The binder covers a patch of its target, a protease inhibitor I42 family protein from Anaerolineae, made up of a short helical turn, a glutamate-rich stretch running into a strand, and loops that expose nonpolar side chains. It is an 88-residue minibinder that meets this surface with two helices. All complexes described here are computer models, and the binding outcomes are predictions drawn from them, not measurements.

Target sequence: MKRTGLLFCLLLALAAVGCQSKAGQTILTEENNGQTITVAAGSEIVIKLEGNITTGYSWSVQDLDAQYLQQQGEEEYKSESDLIGAGGVSTFTFKAMQSGQTTLKMIYSRPFEKNTPPEKVFEISVDIQ

Starting binder sequence: QDKKKLIKYLRKKIKIHFKQIKNYIKQIKYYMKKIKKELKKKNKNKKQKLKNIKNKLQKIKILKKDMIKTILELFKLMIEYFILVFIQ

At the start, binder helix 1 lies against target Thr54, Gly56, Pro111 and Phe112. Helix 2 runs from target Glu74, Glu75 and Glu76 across Ile53 and Tyr77 to Ile84. Mutations are always in the binder, and each variant is built on and compared with the template, the best design so far.

What does Glu38→Lys do, given that this helix 1 glutamate sits near the like charge of target Glu74? Predicted binding stays about the same, and the starting design remains the template. The lysine forms a salt bridge with Glu74, while binder Lys65 loses contact with target Ile84. The new charge pair may be worth little because water competes for both partners.

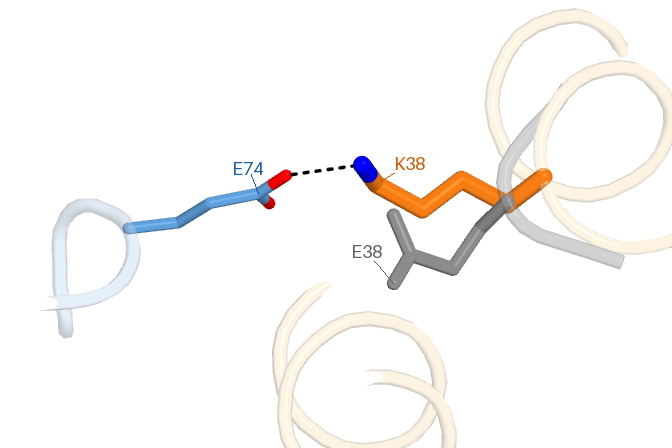
Glu38→Lys beside target Glu74, with the old side chain in gray, the new one in orange and the target in blue. In every panel, a dashed line is a polar contact in that particular model; the text follows the consensus of the predictions, so the two can differ.

How does Tyr24→His + Asn55→Leu fare, where Tyr24 in helix 1 rests on target Thr54 and Asn55 in helix 2 grazes target Glu75 and Glu76? The pair is predicted to improve binding and becomes the template. His24 only brushes Thr54, but Leu55 settles against Glu76. Binder Leu63 also gains contact with target Ile53, while binder Lys65 leaves target Ile84. Leucine may suit the nonpolar stem of the glutamate, though neither mutation is tested alone.

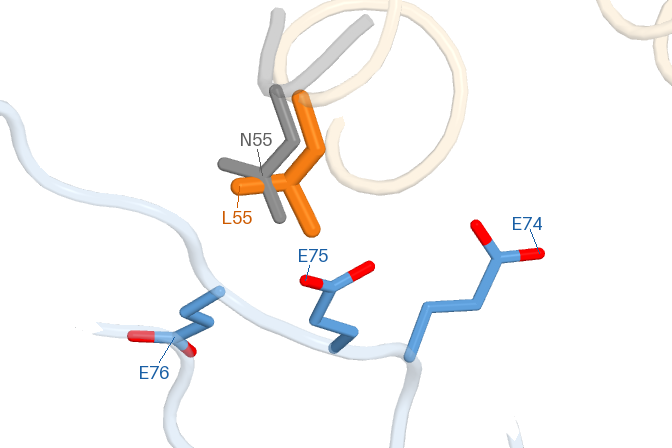
Asn55→Leu with target Glu74, Glu75 and Glu76.

Binder Tyr30 touches target Pro111, binder Leu55 touches target Glu76, and binder Lys59 lies on target Ile53 while pairing with Glu75. What follows from Tyr30→Met + Leu55→Arg + Lys59→Leu? These mutations are predicted to impair binding and are dropped. Met30 keeps the proline contact, and Arg55 forms a salt bridge with Glu76 as binder Lys51 loses its own. Leu59 meets target Ile53 and Tyr77 but cannot pair with Glu75. Target Arg110 also loses a hydrogen bond from binder Asn23 and now has binder Lys19 nearby. Poorer charge matching could explain the result.

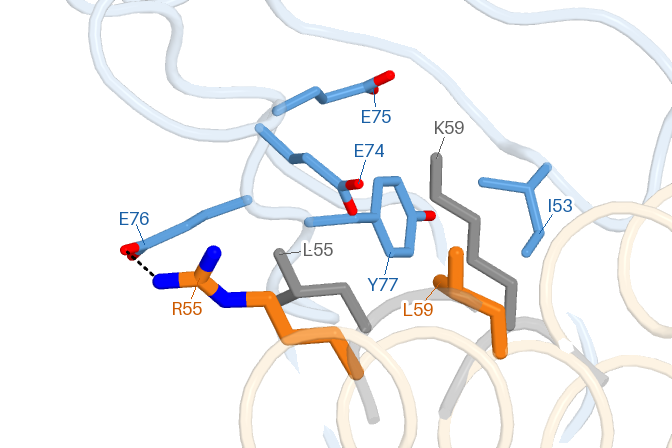
Leu55→Arg + Lys59→Leu near target Ile53, Glu75, Glu76 and Tyr77.

What if Leu55→Trp enlarges the side chain resting on target Glu76? The change is predicted to impair binding, so leucine stays. Tryptophan lies against the same glutamate, and the contacts offer no clear explanation. Its rigid ring may simply be harder to accommodate.

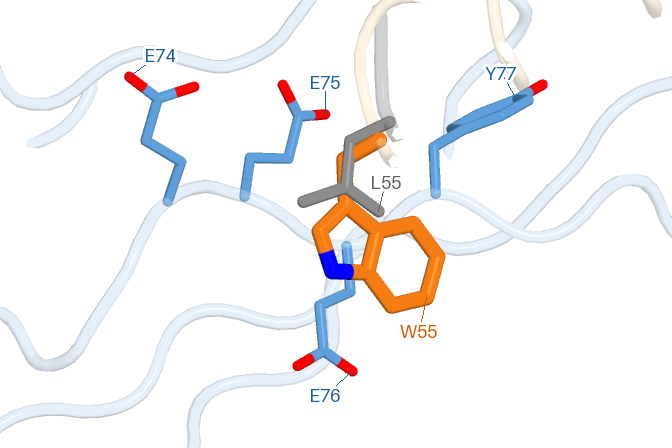
Leu55→Trp beside target Glu74 through Tyr77.

Binder Tyr31 skims target Ser58, while binder Asp66 sits against target Thr54 and Ile84 and hydrogen-bonds to the Gly85 backbone. How does Tyr31→Asn + Asp66→His turn out? It is predicted to impair binding severely and is discarded. The model gives no reliable placement for the binder, so new contacts cannot be read. A histidine ring might fit poorly against the target backbone, but the loss of the tyrosine could also matter.

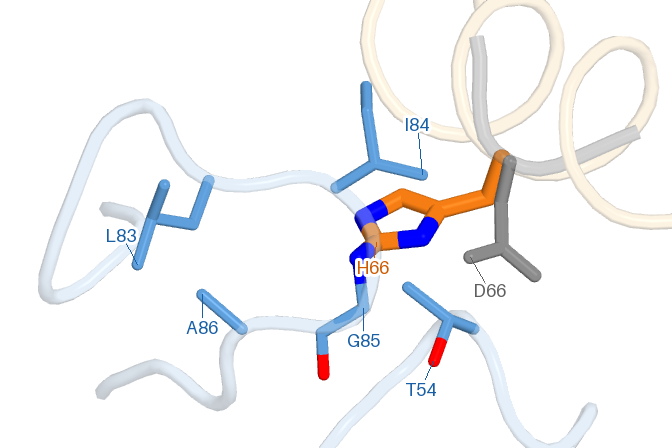
Asp66→His with target Thr54, Ile84 and Gly85.

What comes of Asn23→Ile, which replaces a helix 1 residue hydrogen-bonded to target Arg110? This mutation is predicted to improve binding and joins the template. Ile23 makes only glancing contact with target Thr55, Gly56, Arg110 and Phe112, so close packing does not explain the gain. Isoleucine may help by shedding water more easily beside Phe112, or by suiting a helix better than asparagine does.

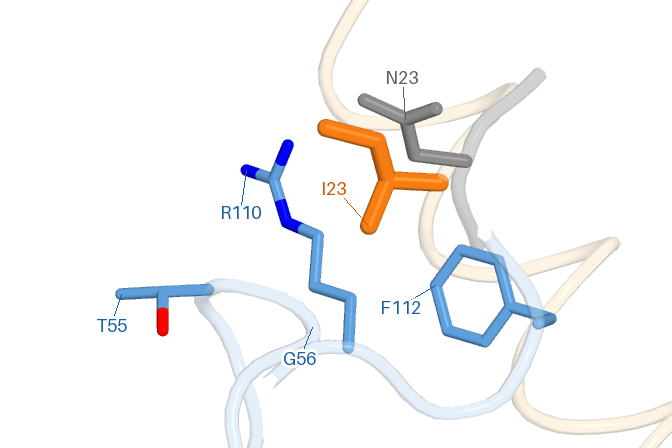
Asn23→Ile among target Thr55, Gly56, Arg110 and Phe112.

In helix 2, Ile62 lies against target Ile53 and Tyr77, and binder Lys65 has no lasting partner. What is the effect of Ile62→Thr + Lys65→Arg? Together they are predicted to impair binding, and the template stands. Arg65 gains a salt bridge with target Asp82, while Thr62 keeps Ile53 but loses Tyr77. Putting a hydroxyl into this nonpolar site plausibly costs more than the charge pair returns.

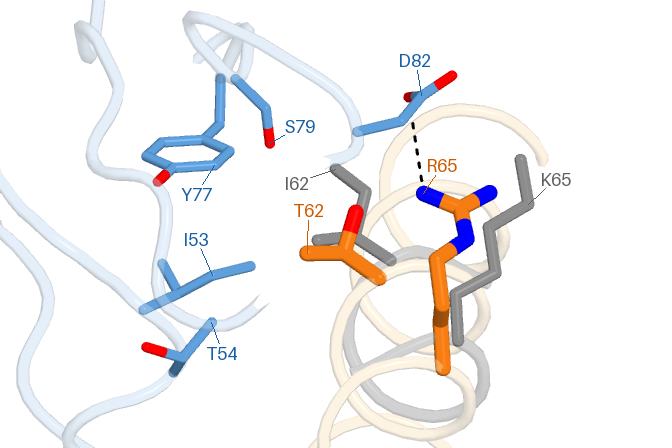
Ile62→Thr + Lys65→Arg with target Ile53, Tyr77 and Asp82.

Binder His24 and Tyr31 lightly touch target Thr54 and Ser58, respectively, and binder Leu63 rests on target Ile53. Where does His24→Phe + Tyr31→Arg + Leu63→Glu lead? The variant is predicted to impair binding and is set aside. Phe24 sits against Thr54, Arg31 grazes Ile53 and Ser58, and binder Asn52, Lys56 and Lys59 gain interactions with target Glu74. Glu63, however, brings a charge against nonpolar Ile53, which may outweigh those additions.

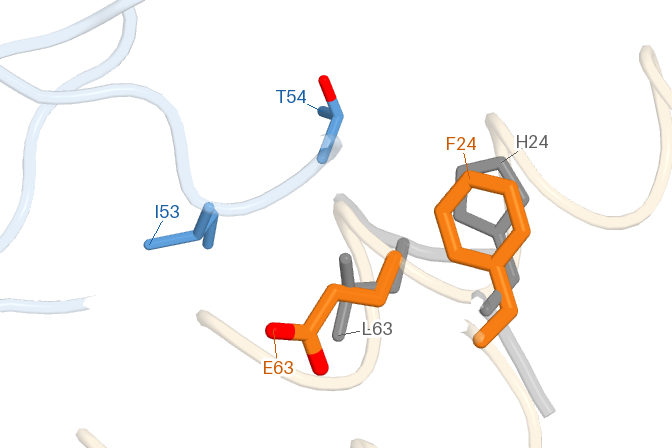
His24→Phe + Leu63→Glu beside target Ile53 and Thr54.

What about His24→Tyr + Lys59→His, where His24 brushes target Thr54 and Lys59 links target Ile53 and Glu75? This combination is predicted to impair binding greatly and is not kept. No trustworthy bound arrangement emerges. Since the starting design accommodates Tyr24, suspicion falls on position 59, where histidine lacks lysine's reach and dependable positive charge, although the mutations are not separated here.

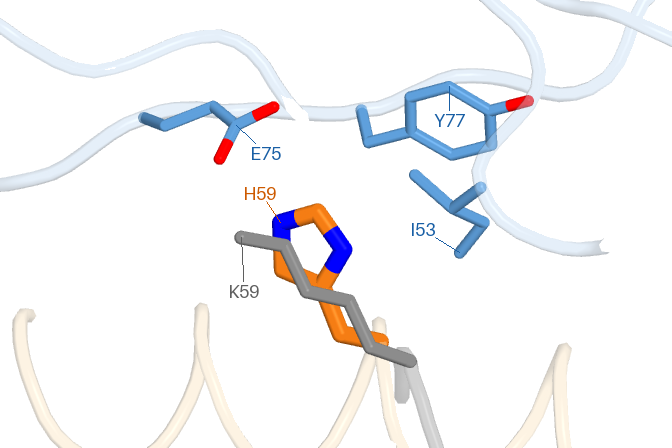
Lys59→His with target Ile53, Glu75 and Tyr77.

Binder Gln27 hydrogen-bonds to the backbone of target Ile53 and touches Gly56 and Phe112, whereas binder Lys54 has no regular contact. What does Gln27→Met + Lys54→Arg bring? It is predicted to improve binding, and both mutations carry forward. Met27 nestles against target Gly56, Pro111 and Phe112, while Arg54 remains unengaged. Binder Ile23 now also rests on target Thr55, and binder Lys59 on target Tyr77. A flexible nonpolar chain filling the proline and phenylalanine patch is the likelier cause, but an indirect effect of Arg54 is possible.

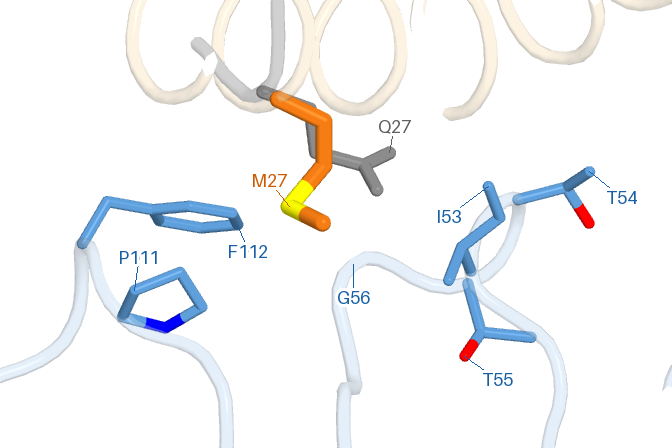
Gln27→Met among target Ile53, Gly56, Pro111 and Phe112.

With binder Ile23 now against target Thr55, how does Ile23→Gln compare? Glutamine is predicted to impair binding, so isoleucine is retained. Gln23 hydrogen-bonds to target Arg110 and lies against both it and Phe112. Asparagine and glutamine each make this bond and each lose to isoleucine, which suggests that nonpolar character matters more here.

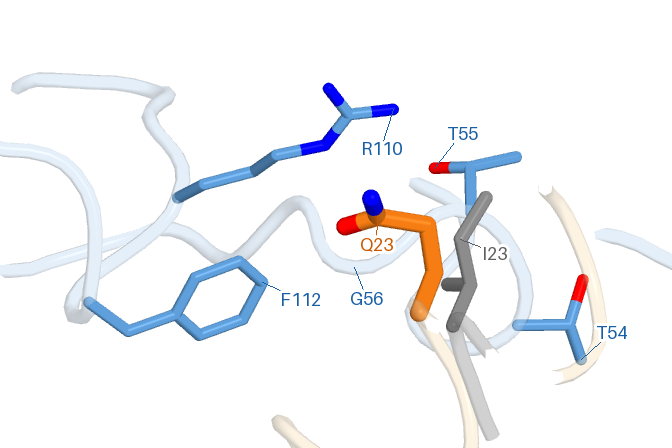
Ile23→Gln near target Thr55, Arg110 and Phe112.

Does Lys51→Thr + Thr70→Leu matter, when Lys51 pairs with target Glu76 and Thr70 just reaches target Ile84? Little changes in predicted binding, and neither mutation is adopted. Thr51 gives up the salt bridge, while Leu70 makes firmer contact with Ile84. At target Thr54, binder His24 gains contact and binder Gln20 loses its hydrogen bond. These changes may cancel, or each may be minor.

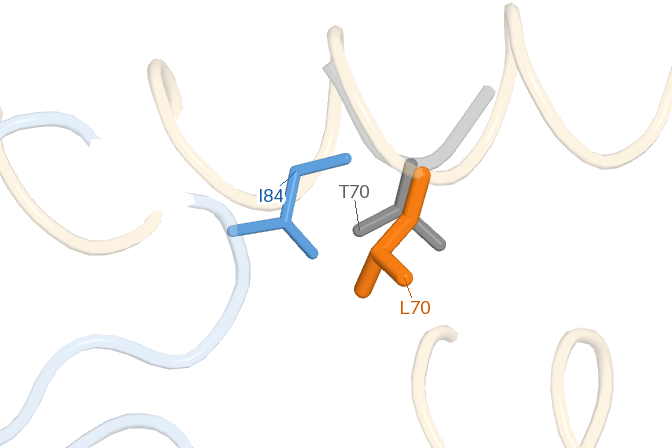
Thr70→Leu beside target Ile84.

Along helix 2, Lys56 pairs with target Glu74, binder Ile62 touches target Ile53 and Tyr77, and binder Lys69 lies on target Ile84 while hydrogen-bonding to the Asp82 backbone. What results from Lys56→Asn + Ile62→Val + Lys69→Leu? The trio is predicted to improve binding and gives the new template. Asn56 rests against Glu74, Val62 keeps both neighbors, and Leu69 retains Ile84.

Elsewhere, binder Lys34 takes over the salt bridge to Glu74, and binder Glu38 no longer sits near that like charge. Binder Tyr31 and Asn52 gain contact with target Ile53 and Gly73, respectively, while binder Lys51 loses its salt bridge. The benefit may come from this wider resettling and cannot be assigned to one mutation.

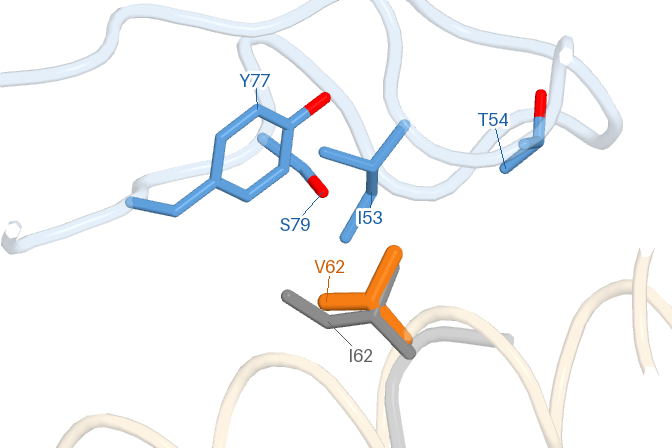
Ile62→Val with target Ile53, Thr54, Tyr77 and Ser79.

Binder Gln58 skims target Tyr77, and binder Asp66 touches target Thr54 and bonds to the Gly85 backbone. What does Gln58→Asn + Asp66→Gln change? Binding is predicted to hold about level, so the template is kept. Asn58 hydrogen-bonds to the Tyr77 backbone. Gln66 preserves the aspartate's contacts and adds target Ile84 and a bond to the Leu83 backbone. Binder His24 and Leu63 engage Thr54 as binder Gln20 loses its bond there. The added hydrogen bonds may merely replace ones made with water.

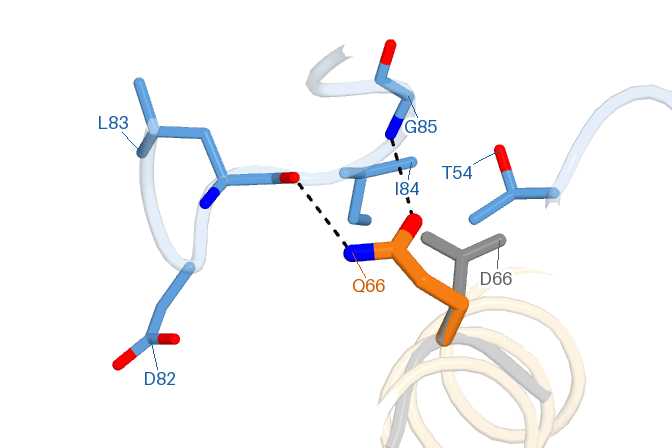
Asp66→Gln near target Thr54, Leu83, Ile84 and Gly85.

How does Gln58→Asn + Val62→Ile + Ile68→Lys perform, with the glutamine grazing target Tyr77, the valine on target Ile53 and Tyr77, and position 68 lacking a stable partner? Predicted binding is essentially unchanged, and the variant is left behind. Asn58 again bonds to the Tyr77 backbone, Ile62 touches target Tyr77 and Ser79, and Lys68 stays unengaged. Position 62 seems to accept either branched nonpolar residue.

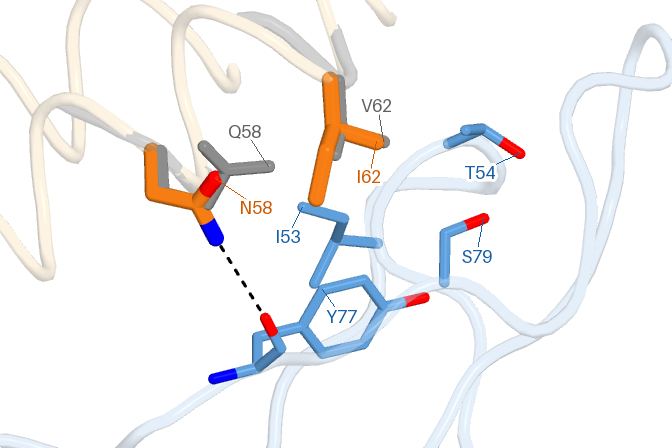
Gln58→Asn + Val62→Ile with target Ile53, Tyr77 and Ser79.

What happens when Tyr31→Phe removes the hydroxyl from the ring lying on target Ile53? It makes no appreciable difference to predicted binding, and tyrosine stays. Phe31 keeps the same contact, suggesting that the ring supplies what this site needs.

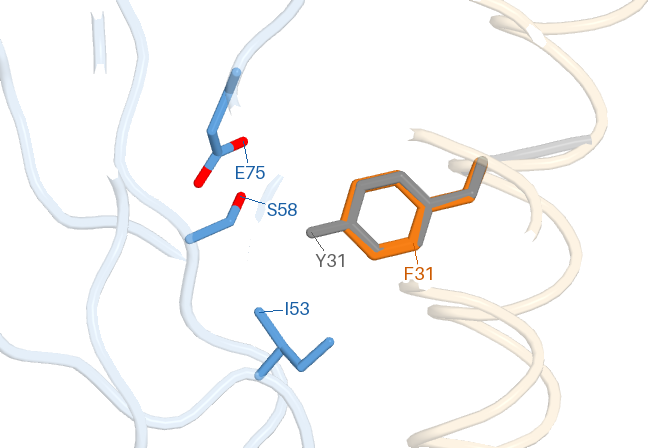
Tyr31→Phe near target Ile53, Ser58 and Glu75.

Binder Leu69 rests on target Ile84, while binder Glu73 has no persistent contact. What does Leu69→Lys + Glu73→Leu do? The variant is predicted to bind about as well as the template and does not replace it. Lys69 keeps Ile84 and regains the bond to the target Asp82 backbone, while Leu73 finds no partner. Lysine's hydrocarbon stem can probably stand in for leucine here.

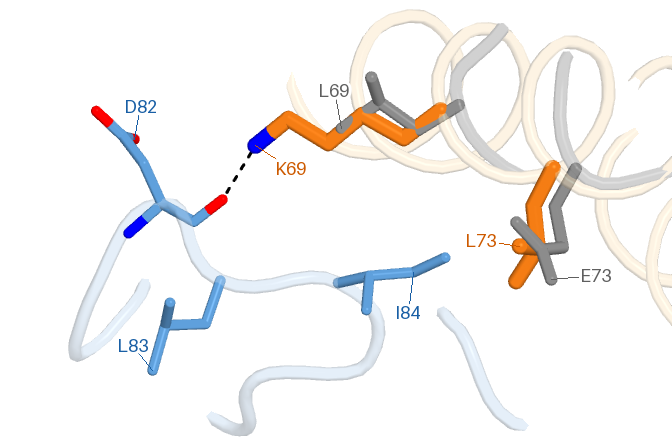
Leu69→Lys + Glu73→Leu with target Asp82, Leu83 and Ile84.

And how does Glu73→Leu behave alone, replacing that same unengaged glutamate? Predicted binding again scarcely moves, leaving the template in place. The leucine makes no lasting contact with the target. This suggests that the two mutations of the preceding variant are each roughly neutral.

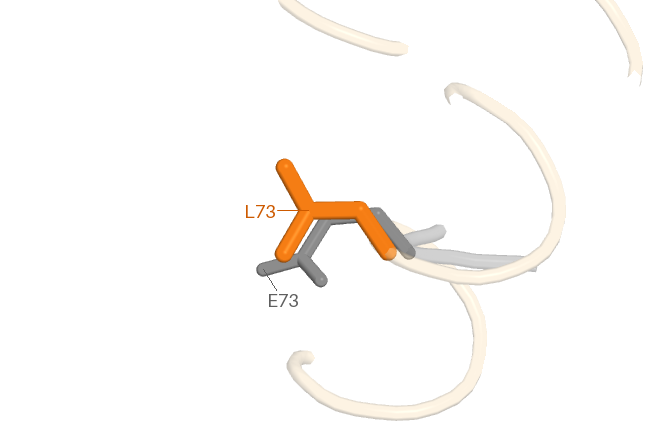
Glu73→Leu, with no target residue close enough to be drawn.

The best design overall carries Asn23→Ile + Tyr24→His + Gln27→Met + Lys54→Arg + Asn55→Leu + Lys56→Asn + Ile62→Val + Lys69→Leu. Together these are predicted to improve binding greatly over the start, and the interface is modeled with confidence.

Final binder sequence: QDKKKLIKYLRKKIKIHFKQIKIHIKMIKYYMKKIKKELKKKNKNKKQKLKNIRLNLQKIKVLKKDMILTILELFKLMIEYFILVFIQ

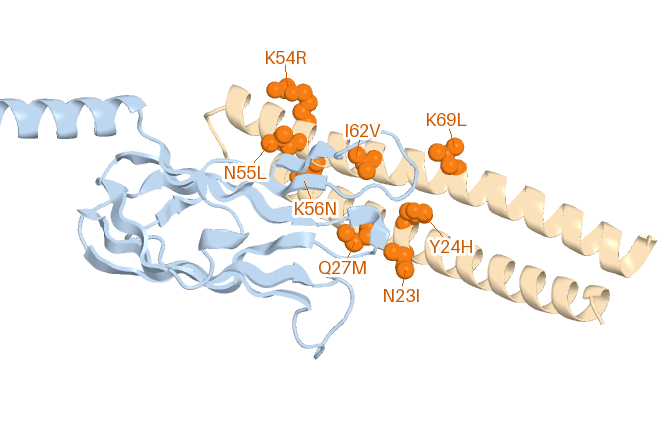
The final complex, with the target in pale blue, the binder in pale orange and side chains that differ from the start as orange spheres.

On binder helix 1, the predictions favor nonpolar side chains: isoleucine at 23 against target Thr55, and methionine at 27 against target Gly56, Pro111 and Phe112. Either tyrosine or phenylalanine serves at 31, over target Ile53.

On helix 2, they favor leucine at 55 and lysine at 59, whose stem covers target Ile53 and Tyr77 while its charge meets target Glu74 and Glu75. Valine or isoleucine at 62 and leucine at 63 complete the cover of Ile53. Aspartate or glutamine at 66 can bond to the target Gly85 backbone, and leucine or lysine at 69 can lie on target Ile84.

The predictions argue directly against amides at 23 and tryptophan at 55. From combined mutations, and so less surely, they discourage replacing Lys59, placing polar groups at 62 or 63, and pairing Asn31 with His66. An extra salt bridge or hydrogen bond is not enough, on this surface, to expect stronger binding.